The target is 8-oxo-dGTP diphosphatase from an Akkermansiaceae bacterium.

Target sequence: MLEVVCAVISDARGRILACRRGEGRHLGGLWEFPGGKVDAGESHSDALRRELQEELGIIVSVGNRLSAQVEWADGDVSIRLSAFHCKIIHGRAMALEHSEILWCDLSGLAALDWAEADLPILAEISGGFSGDPS

Starting binder sequence: QRRRLSPAEQEEIRRVAREIQREFERIRRSGGSEAEQAEEMLALLDRIERNGGLPELLPYVQEAKRAPNVVAMFIIAQRLKHHARRLLAAQ

Structure prediction before any mutation:
Amino acid sequence: MLEVVCAVISDARGRILACRRGEGRHLGGLWEFPGGKVDAGESHSDALRRELQEELGIIVSVGNRLSAQVEWADGDVSIRLSAFHCKIIHGRAMALEHSEILWCDLSGLAALDWAEADLPILAEISGGFSGDPS
Amino acid sequence: QRRRLSPAEQEEIRRVAREIQREFERIRRSGGSEAEQAEEMLALLDRIERNGGLPELLPYVQEAKRAPNVVAMFIIAQRLKHHARRLLAAQ
């Protein structure tokens, strides 16, 4: 099982940060919540702090985990995506590894072309309508 | 359980997936109100329903049209797009 974490980063106005994958990456051009793989011996919170510093240049407080948790297979590897509410405690988000970042309200987020794995997370933060992909 | 799709059906599904992707990008760039965005998405869903009627896509179209709000509508339309891509990948 490969553990992956991502952050739902909100600002004081209630906007959420969305990040666009670079064109050369897997699923390039699609939007995602920022994050990455959990390293061996690393907690989910430490992985998030490390990934967000690298990708966005920020230090965050890591809050509650979202109920949505997405699992899928990529070949022989099982992947689990877990999402956490986060707030920036230091720095200003910059697109250091993504092609684009945007602060959006919920309707603006919904209009972005999201990676499929991120859709249940978006559904939860949008008021909890059916997030089941079936 | 997946049925085998004809070449014409595969091409229509491919067209639907591309059209949804294009419309999302256009709506994002336009900066329209929620009402304007919903109207544009409903027009897209109506076109997909009229042109294809493909049984694999129709439930998603119907669900999106019944969505309780604009955000839910867009999320279900994205699920439709990804489902279309999976159908093509299985051929």

All structures and binding outcomes here are computed predictions, not experimental measurements.

## Variant 1: R28I/A72M

In the starting binder, the initial reference, Arg28 of helix 1 forms a salt bridge with target Glu100, packs against Leu112 and lies near the like-charged Arg20. Binder Ala72, in helix 4, touches target Phe129. Introducing R28I/A72M gives a decline in predicted binding. The pose shifts, with Ile28 against target Ser107 and Ala111, and Met72 against Ala123. Losing the salt bridge and Phe129 packing may outweigh relief of the charge repulsion.

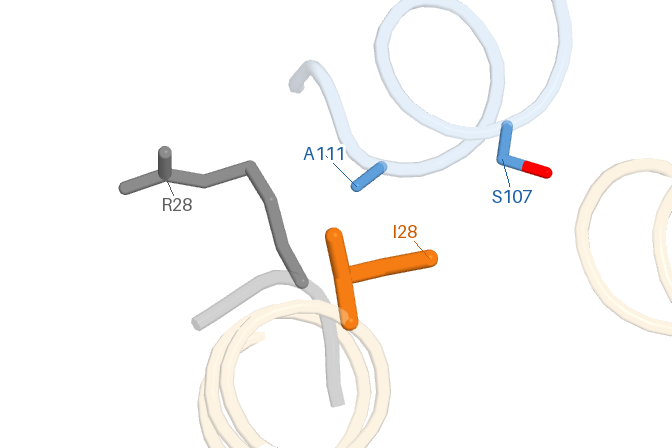
R28I near target Ser107 and Ala111, with the old binder overlaid on the new pose; the old side chain is gray, the new one orange and target residues blue. In every panel, a dashed line is a polar contact in that particular model; only those that persist from model to model count as bonds in the text.

## Variant 2: E25D/H82K

Binder Glu25 (helix 1) has no stable target contact, while His82 (helix 4) hydrogen-bonds to the backbone of target Trp114 and rests against Glu116. Predicted binding of this variant is far weaker than that of the reference. No reliable pose emerges. Flexible lysine may be unable to reproduce the ring's bonding geometry, although E25D could contribute.

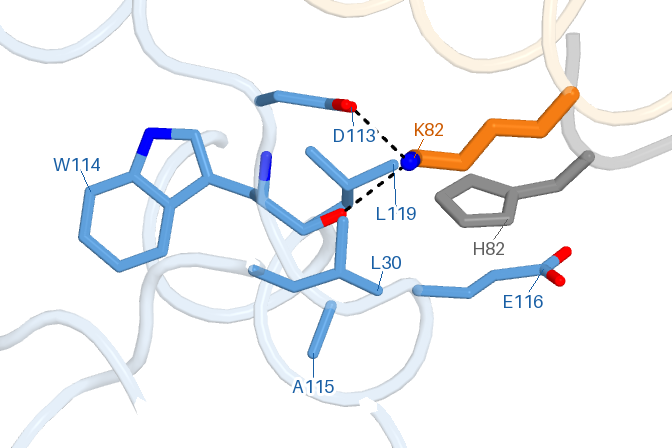
H82K with target Leu30, Asp113 to Glu116, and Leu119.

## Variant 3: Q78M/H82N

Alongside His82, this variant replaces binder Gln78 (helix 4), which hydrogen-bonds to the backbone of target Ala110, Leu112 and Trp114 and packs against Trp114 and Leu119. With Q78M/H82N, the modelled interaction is severely undermined. The binder cannot be placed with confidence. Methionine lacks glutamine's amide and asparagine is shorter than histidine, so both backbone anchors may be lost.

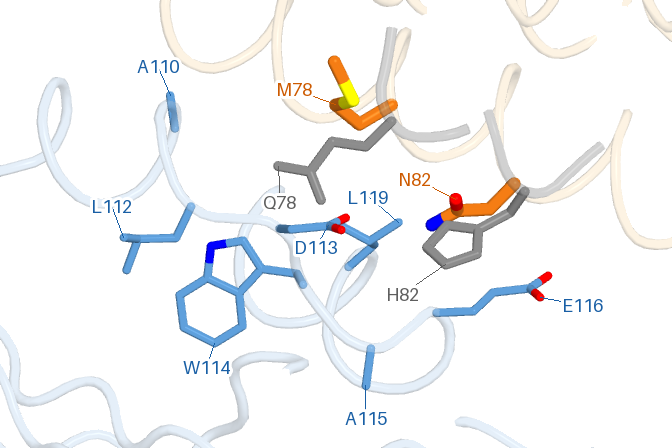
Q78M/H82N with target Ala110, Leu112 to Glu116, and Leu119.

## Variant 4: Q78I/K81H

Here the binder's Gln78 is replaced together with Lys81, one helical turn away, which forms a salt bridge with target Asp113. Predicted affinity falls sharply relative to the reference. Again the pose is unresolved. Isoleucine cannot make side-chain hydrogen bonds, and mostly neutral histidine is probably a poor partner for aspartate.

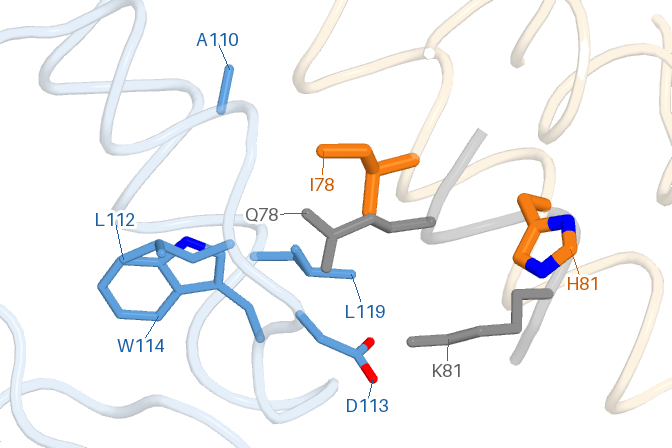
Q78I/K81H with target Ala110, Leu112 to Trp114, and Leu119.

## Variant 5: R79F

Binder Arg79 (helix 4) only grazes target Leu119 and Asp132. After R79F, predicted affinity holds about level, and the reference is unchanged. Phe79 lies against target Leu119, Pro120, Gly131 and Asp132, and binder Tyr60 gains a hydrogen bond to Asp132. The ring suits this largely nonpolar patch, but lost packing between binder Val71 and target Ala110 may offset the gain.

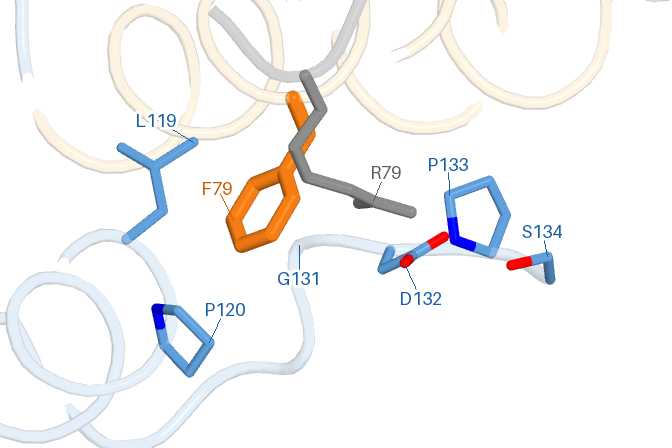
R79F with target Leu119, Pro120 and Gly131 to Ser134.

## Variant 6: A72E/R79F

R79F is now paired with a substitution at binder Ala72, the neighbor of target Phe129. Introducing A72E/R79F improves predicted binding, and this variant becomes the reference. Phe79 makes the same contacts as in variant 5, Glu72 stays against Phe129, and binder Tyr60 and Ile75 add packing on target Asp132 and Ala110, respectively. Since R79F alone is neutral, Glu72 appears to matter, alone or in combination, perhaps by laying its longer side chain along the Phe129 ring.

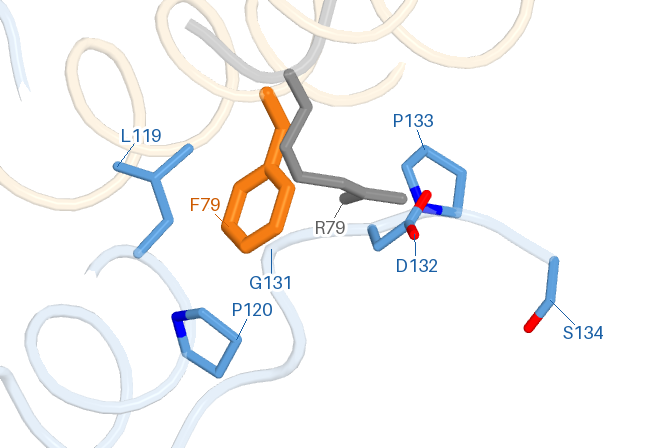
R79F with target Leu119, Pro120 and Gly131 to Ser134.

## Variant 7: Q21R

Binder Gln21 (helix 1) makes only marginal contact with target Asp113. Computed binding of the Q21R variant is on par with the reference, which stays. Arg21 is equally peripheral and forms no salt bridge. The hydrogen bond from binder Glu34 to target Ser107 disappears at no evident cost.

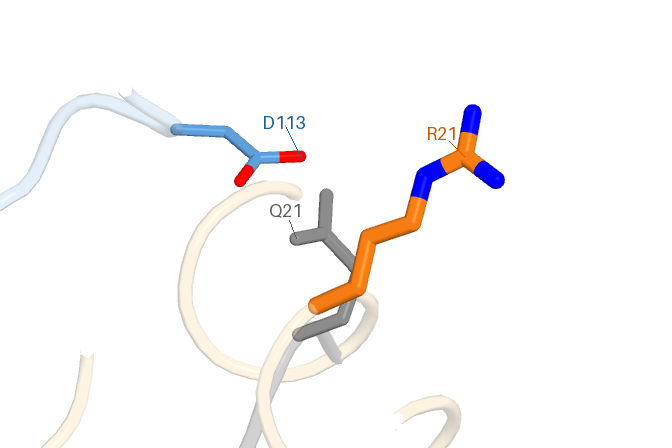
Q21R with target Asp113.

## Variant 8: F24Y/I76L

Binder Phe24 (helix 1) rests on target Ala111, and binder Ile76 (helix 4) on Phe129. These substitutions greatly undermine the predicted interaction. Both contacts persist and Leu76 also reaches target Gly131, but binder Tyr60 and Glu63 lose their packing on Asp132 and Pro133, respectively. The added hydroxyl or altered branching may unsettle the fit, though the contacts hardly explain so large a loss.

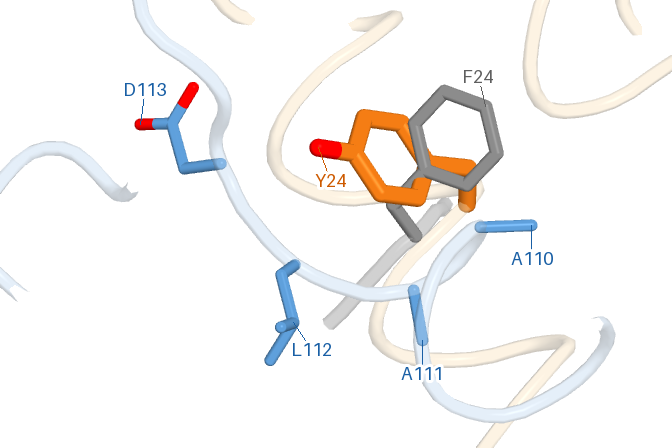
F24Y with target Ala110 to Asp113, the old binder overlaid on the new pose.

## Variant 9: R86M

Binder Arg86, late in helix 4, packs against target Glu116 and forms a salt bridge with it. For R86M, predicted affinity falls relative to the reference. Met86 has no lasting target contact, suggesting that the positive charge is what engages Glu116.

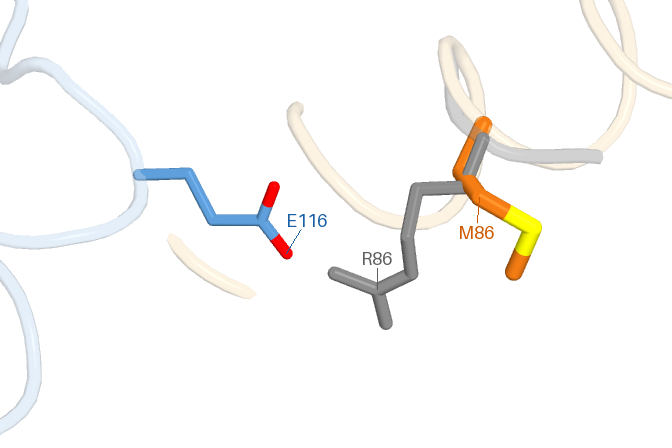
R86M with target Glu116.

## Variant 10: F74L

Binder Phe74 (helix 4) lies against target Ala110 and Ala111. As a result of F74L, predicted affinity increases, and the variant becomes the reference. Leu74 keeps both contacts, while binder Gln78 regains its backbone hydrogen bond and packing with target Trp114. The smaller side chain probably lets helix 4 settle more favorably against the alanines.

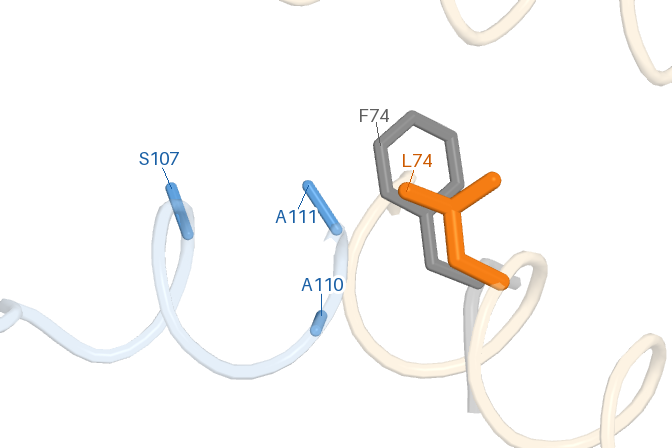
F74L with target Ser107, Ala110 and Ala111.

## Variant 11: Y60K/K81I

Binder Tyr60 (helix 3) hydrogen-bonds to target Asp132 and packs against Asp132 and Pro133, while binder Lys81 pairs with Asp113. Introducing Y60K/K81I brings a steep decline in predicted binding. Neither new residue holds a target contact, and binder Phe24, Arg28 and Glu34 lose their links to target Ala111, Glu100 and Ser107, respectively. Removing two separate attachment points plausibly loosens the whole interface.

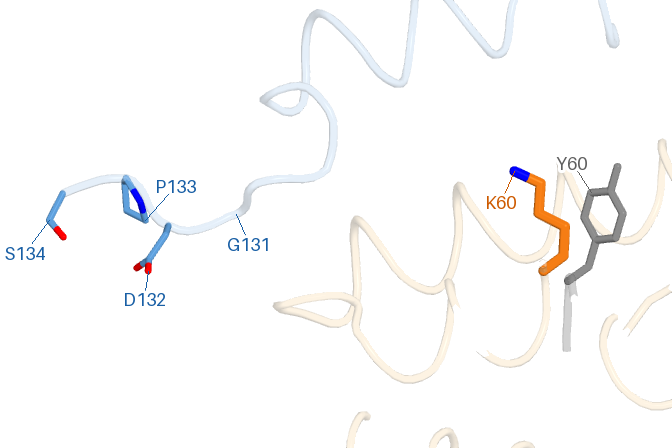
Y60K with target Gly131 to Ser134.

## Variant 12: G32V/E63Q

Binder Gly32 occupies a loop with no stable target contact, and Glu63 (helix 3) touches target Pro133. This variant's predicted binding is stronger than that of the reference, which it replaces. Val32 also stays clear of the target, whereas Gln63 hydrogen-bonds to the backbone of target Ser130. A neutral amide can donate such a bond and may be better tolerated near Asp132, but an indirect effect of Val32 cannot be excluded.

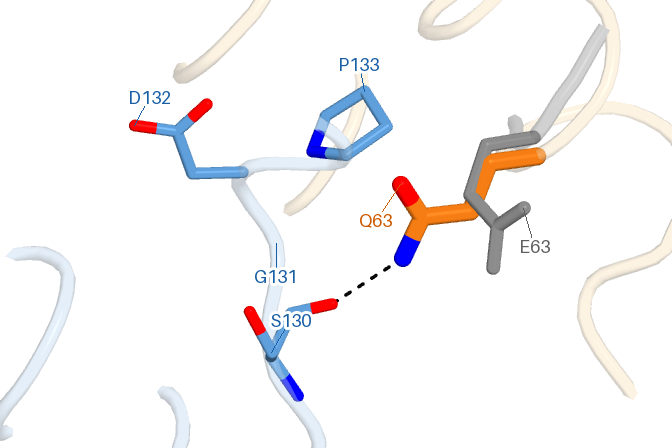
E63Q with target Ser130 to Pro133.

## Variant 13: Q37G

Binder Gln37 (helix 2) just brushes target Ala111. With Q37G, the modelled interaction is undermined. Gly37 makes no stable contact, and binder Leu74 loses its packing on Ala111. Glycine may destabilize helix 2 and weaken its support of nearby interface residues.

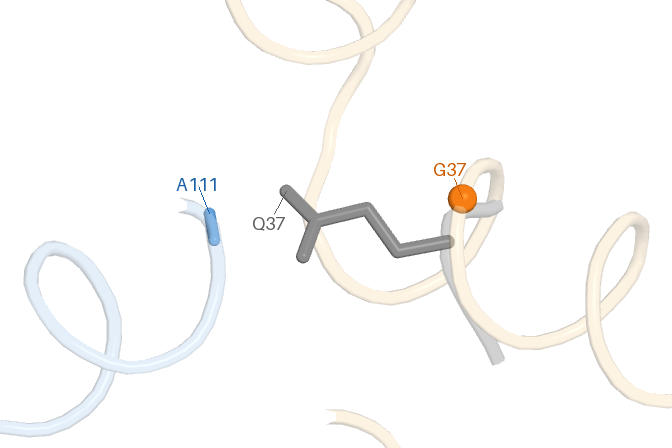
Q37G with target Ala111.

## Variant 14: R4K/I76T

Binder Arg4, in the N-terminal loop, does not engage the target, while binder Ile76 touches target Phe129. Predicted affinity stays about level, and the reference is kept. Lys4 is likewise unengaged. Thr76 trades the nonpolar contact for a hydrogen bond to target Ser130, apparently an even exchange.

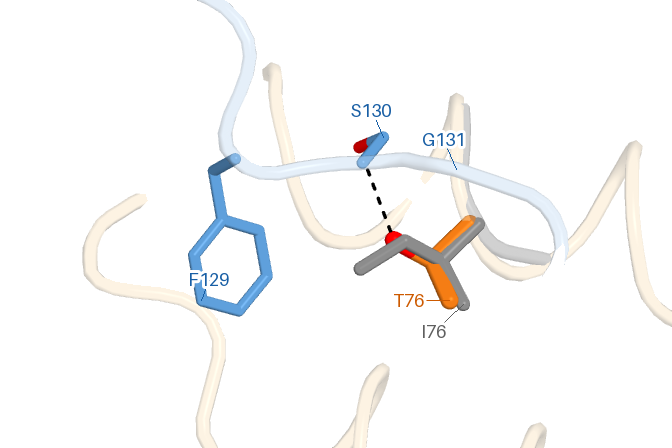
I76T with target Phe129, Ser130 and Gly131.

## Variant 15: F24M/E72D

The binder's Phe24 and Glu72 pack against target Ala111 and Phe129, respectively. As a result of F24M/E72D, predicted affinity decreases. Both contacts survive and Asp72 adds a hydrogen bond to target Ser126, but binder Leu74 loses its packing on Ala111 and Gln78 its packing on Trp114. Either substitution might displace helix 4 enough to outweigh the new bond.

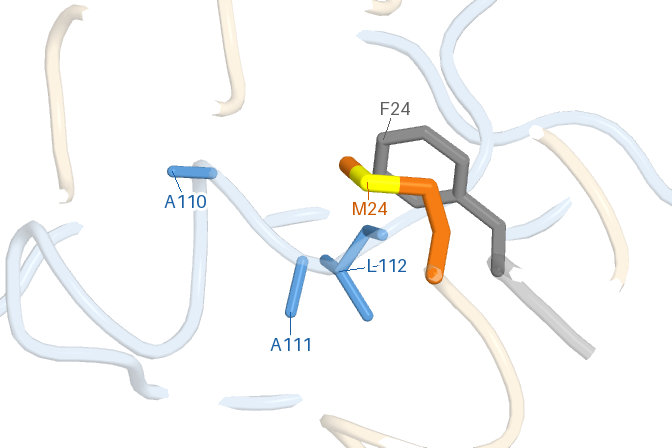
F24M with target Ala110, Ala111 and Leu112.

## Variant 16: Y60A/K81R

In the current reference, binder Tyr60 rests on target Pro133, and Lys81 still pairs with target Asp113. Introducing Y60A/K81R causes a large decline in predicted binding. Ala60 and Arg81 preserve those contacts, but binder Pro59 leaves Pro133 and the bridge from binder Arg28 to target Glu100 breaks. Losing the tyrosine ring may remove support for the target's C-terminal tail, although bulkier arginine could also be responsible.

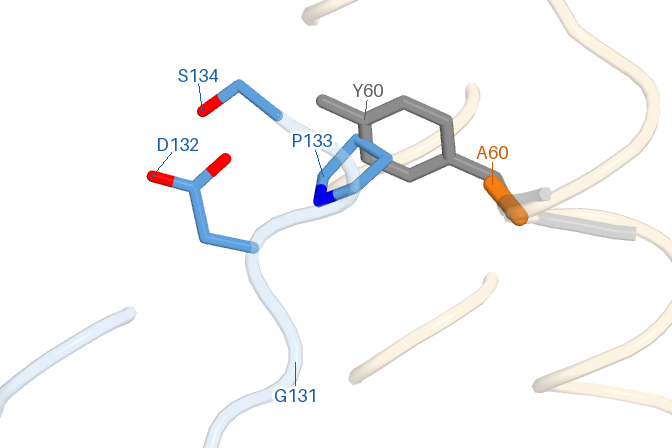
Y60A with target Gly131 to Ser134.

## Variant 17: H83K

Binder His83 (helix 4) has no persistent target contact. Predicted binding of the H83K variant matches that of the reference, which is retained. Lys83 makes no steady contact either, consistent with a position outside the interface.

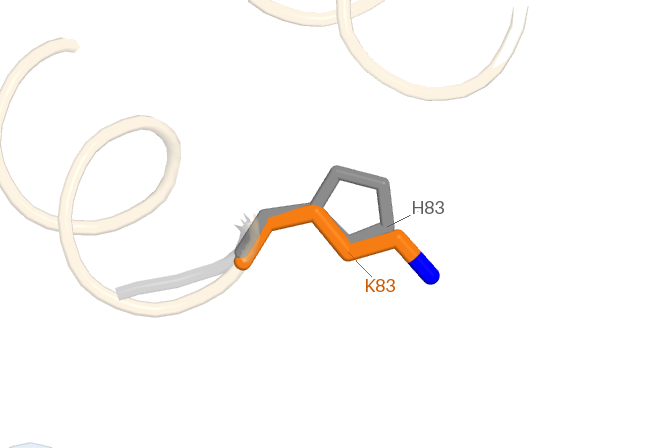
H83K, with no target residue near enough to be drawn.

## Variant 18: F24L/F79W

Binder Phe24 contacts target Ala111, and binder Phe79 covers target Leu119, Pro120 and Gly131. With F24L/F79W, the predicted interaction is undermined. These contacts remain and Trp79 also reaches target Ala123, but binder Arg28 exchanges its salt bridge with Glu100 for packing on Leu112. The larger indole or the smaller leucine may shift the binder away from that charge pair.

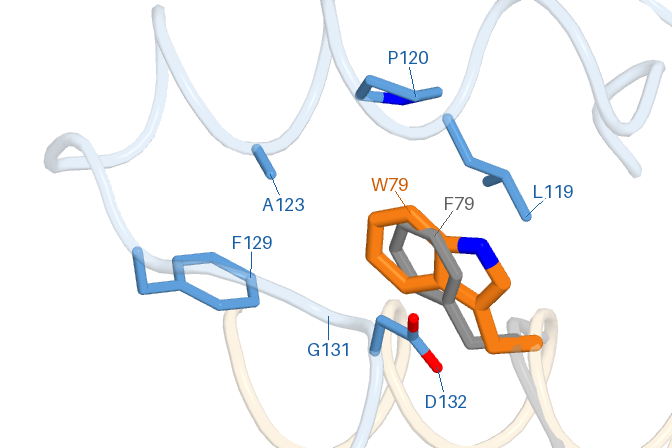
F79W with target Leu119, Pro120, Ala123, Phe129, Gly131 and Asp132.

## Final design and target preferences

The best design is variant 12, carrying G32V/E63Q/A72E/F74L/R79F. Its interface is modelled with confidence, and it is predicted to bind far better than the starting binder.

Final binder sequence: QRRRLSPAEQEEIRRVAREIQREFERIRRSGVSEAEQAEEMLALLDRIERNGGLPELLPYVQQAKRAPNVVEMLIIAQFLKHHARRLLAAQ

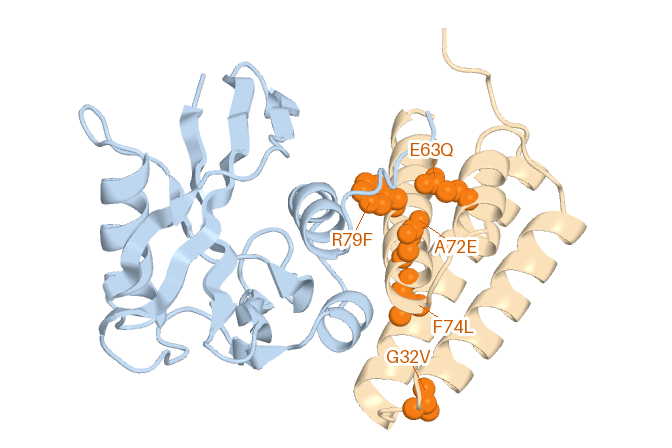
The final complex, with the target pale blue, the binder pale orange and side chains that differ from the start as orange spheres.

The predictions favor an interface carried by binder helix 4, with Gln78 and His82 hydrogen-bonding to the target backbone around Trp114. Beside them, binder Lys81 and Arg86 supply positive charge for target Asp113 and Glu116, and Arg28 of helix 1 does the same for Glu100.

The preferred packing is nonpolar and of measured size. Leucine suits binder position 74 better than phenylalanine, joining Val71, Ile75 and Phe24 over target Ala110 and Ala111. Toward the target's tail, the favored binder residues are Phe79 on Leu119 and Pro120 together with Glu72 on Phe129, Tyr60 on Pro133, and a neutral amide at position 63 for the Ser130 backbone. Binder positions 4, 21 and 83 tolerate the substitutions tried, and position 76 accepts threonine.

The predictions argue against removing the charge at binder position 86 or placing glycine at 37. Every variant replacing binder Phe24, Arg28, Tyr60, Gln78, Lys81 or His82 also fares worse, although each carries a second substitution, so the individual costs remain uncertain.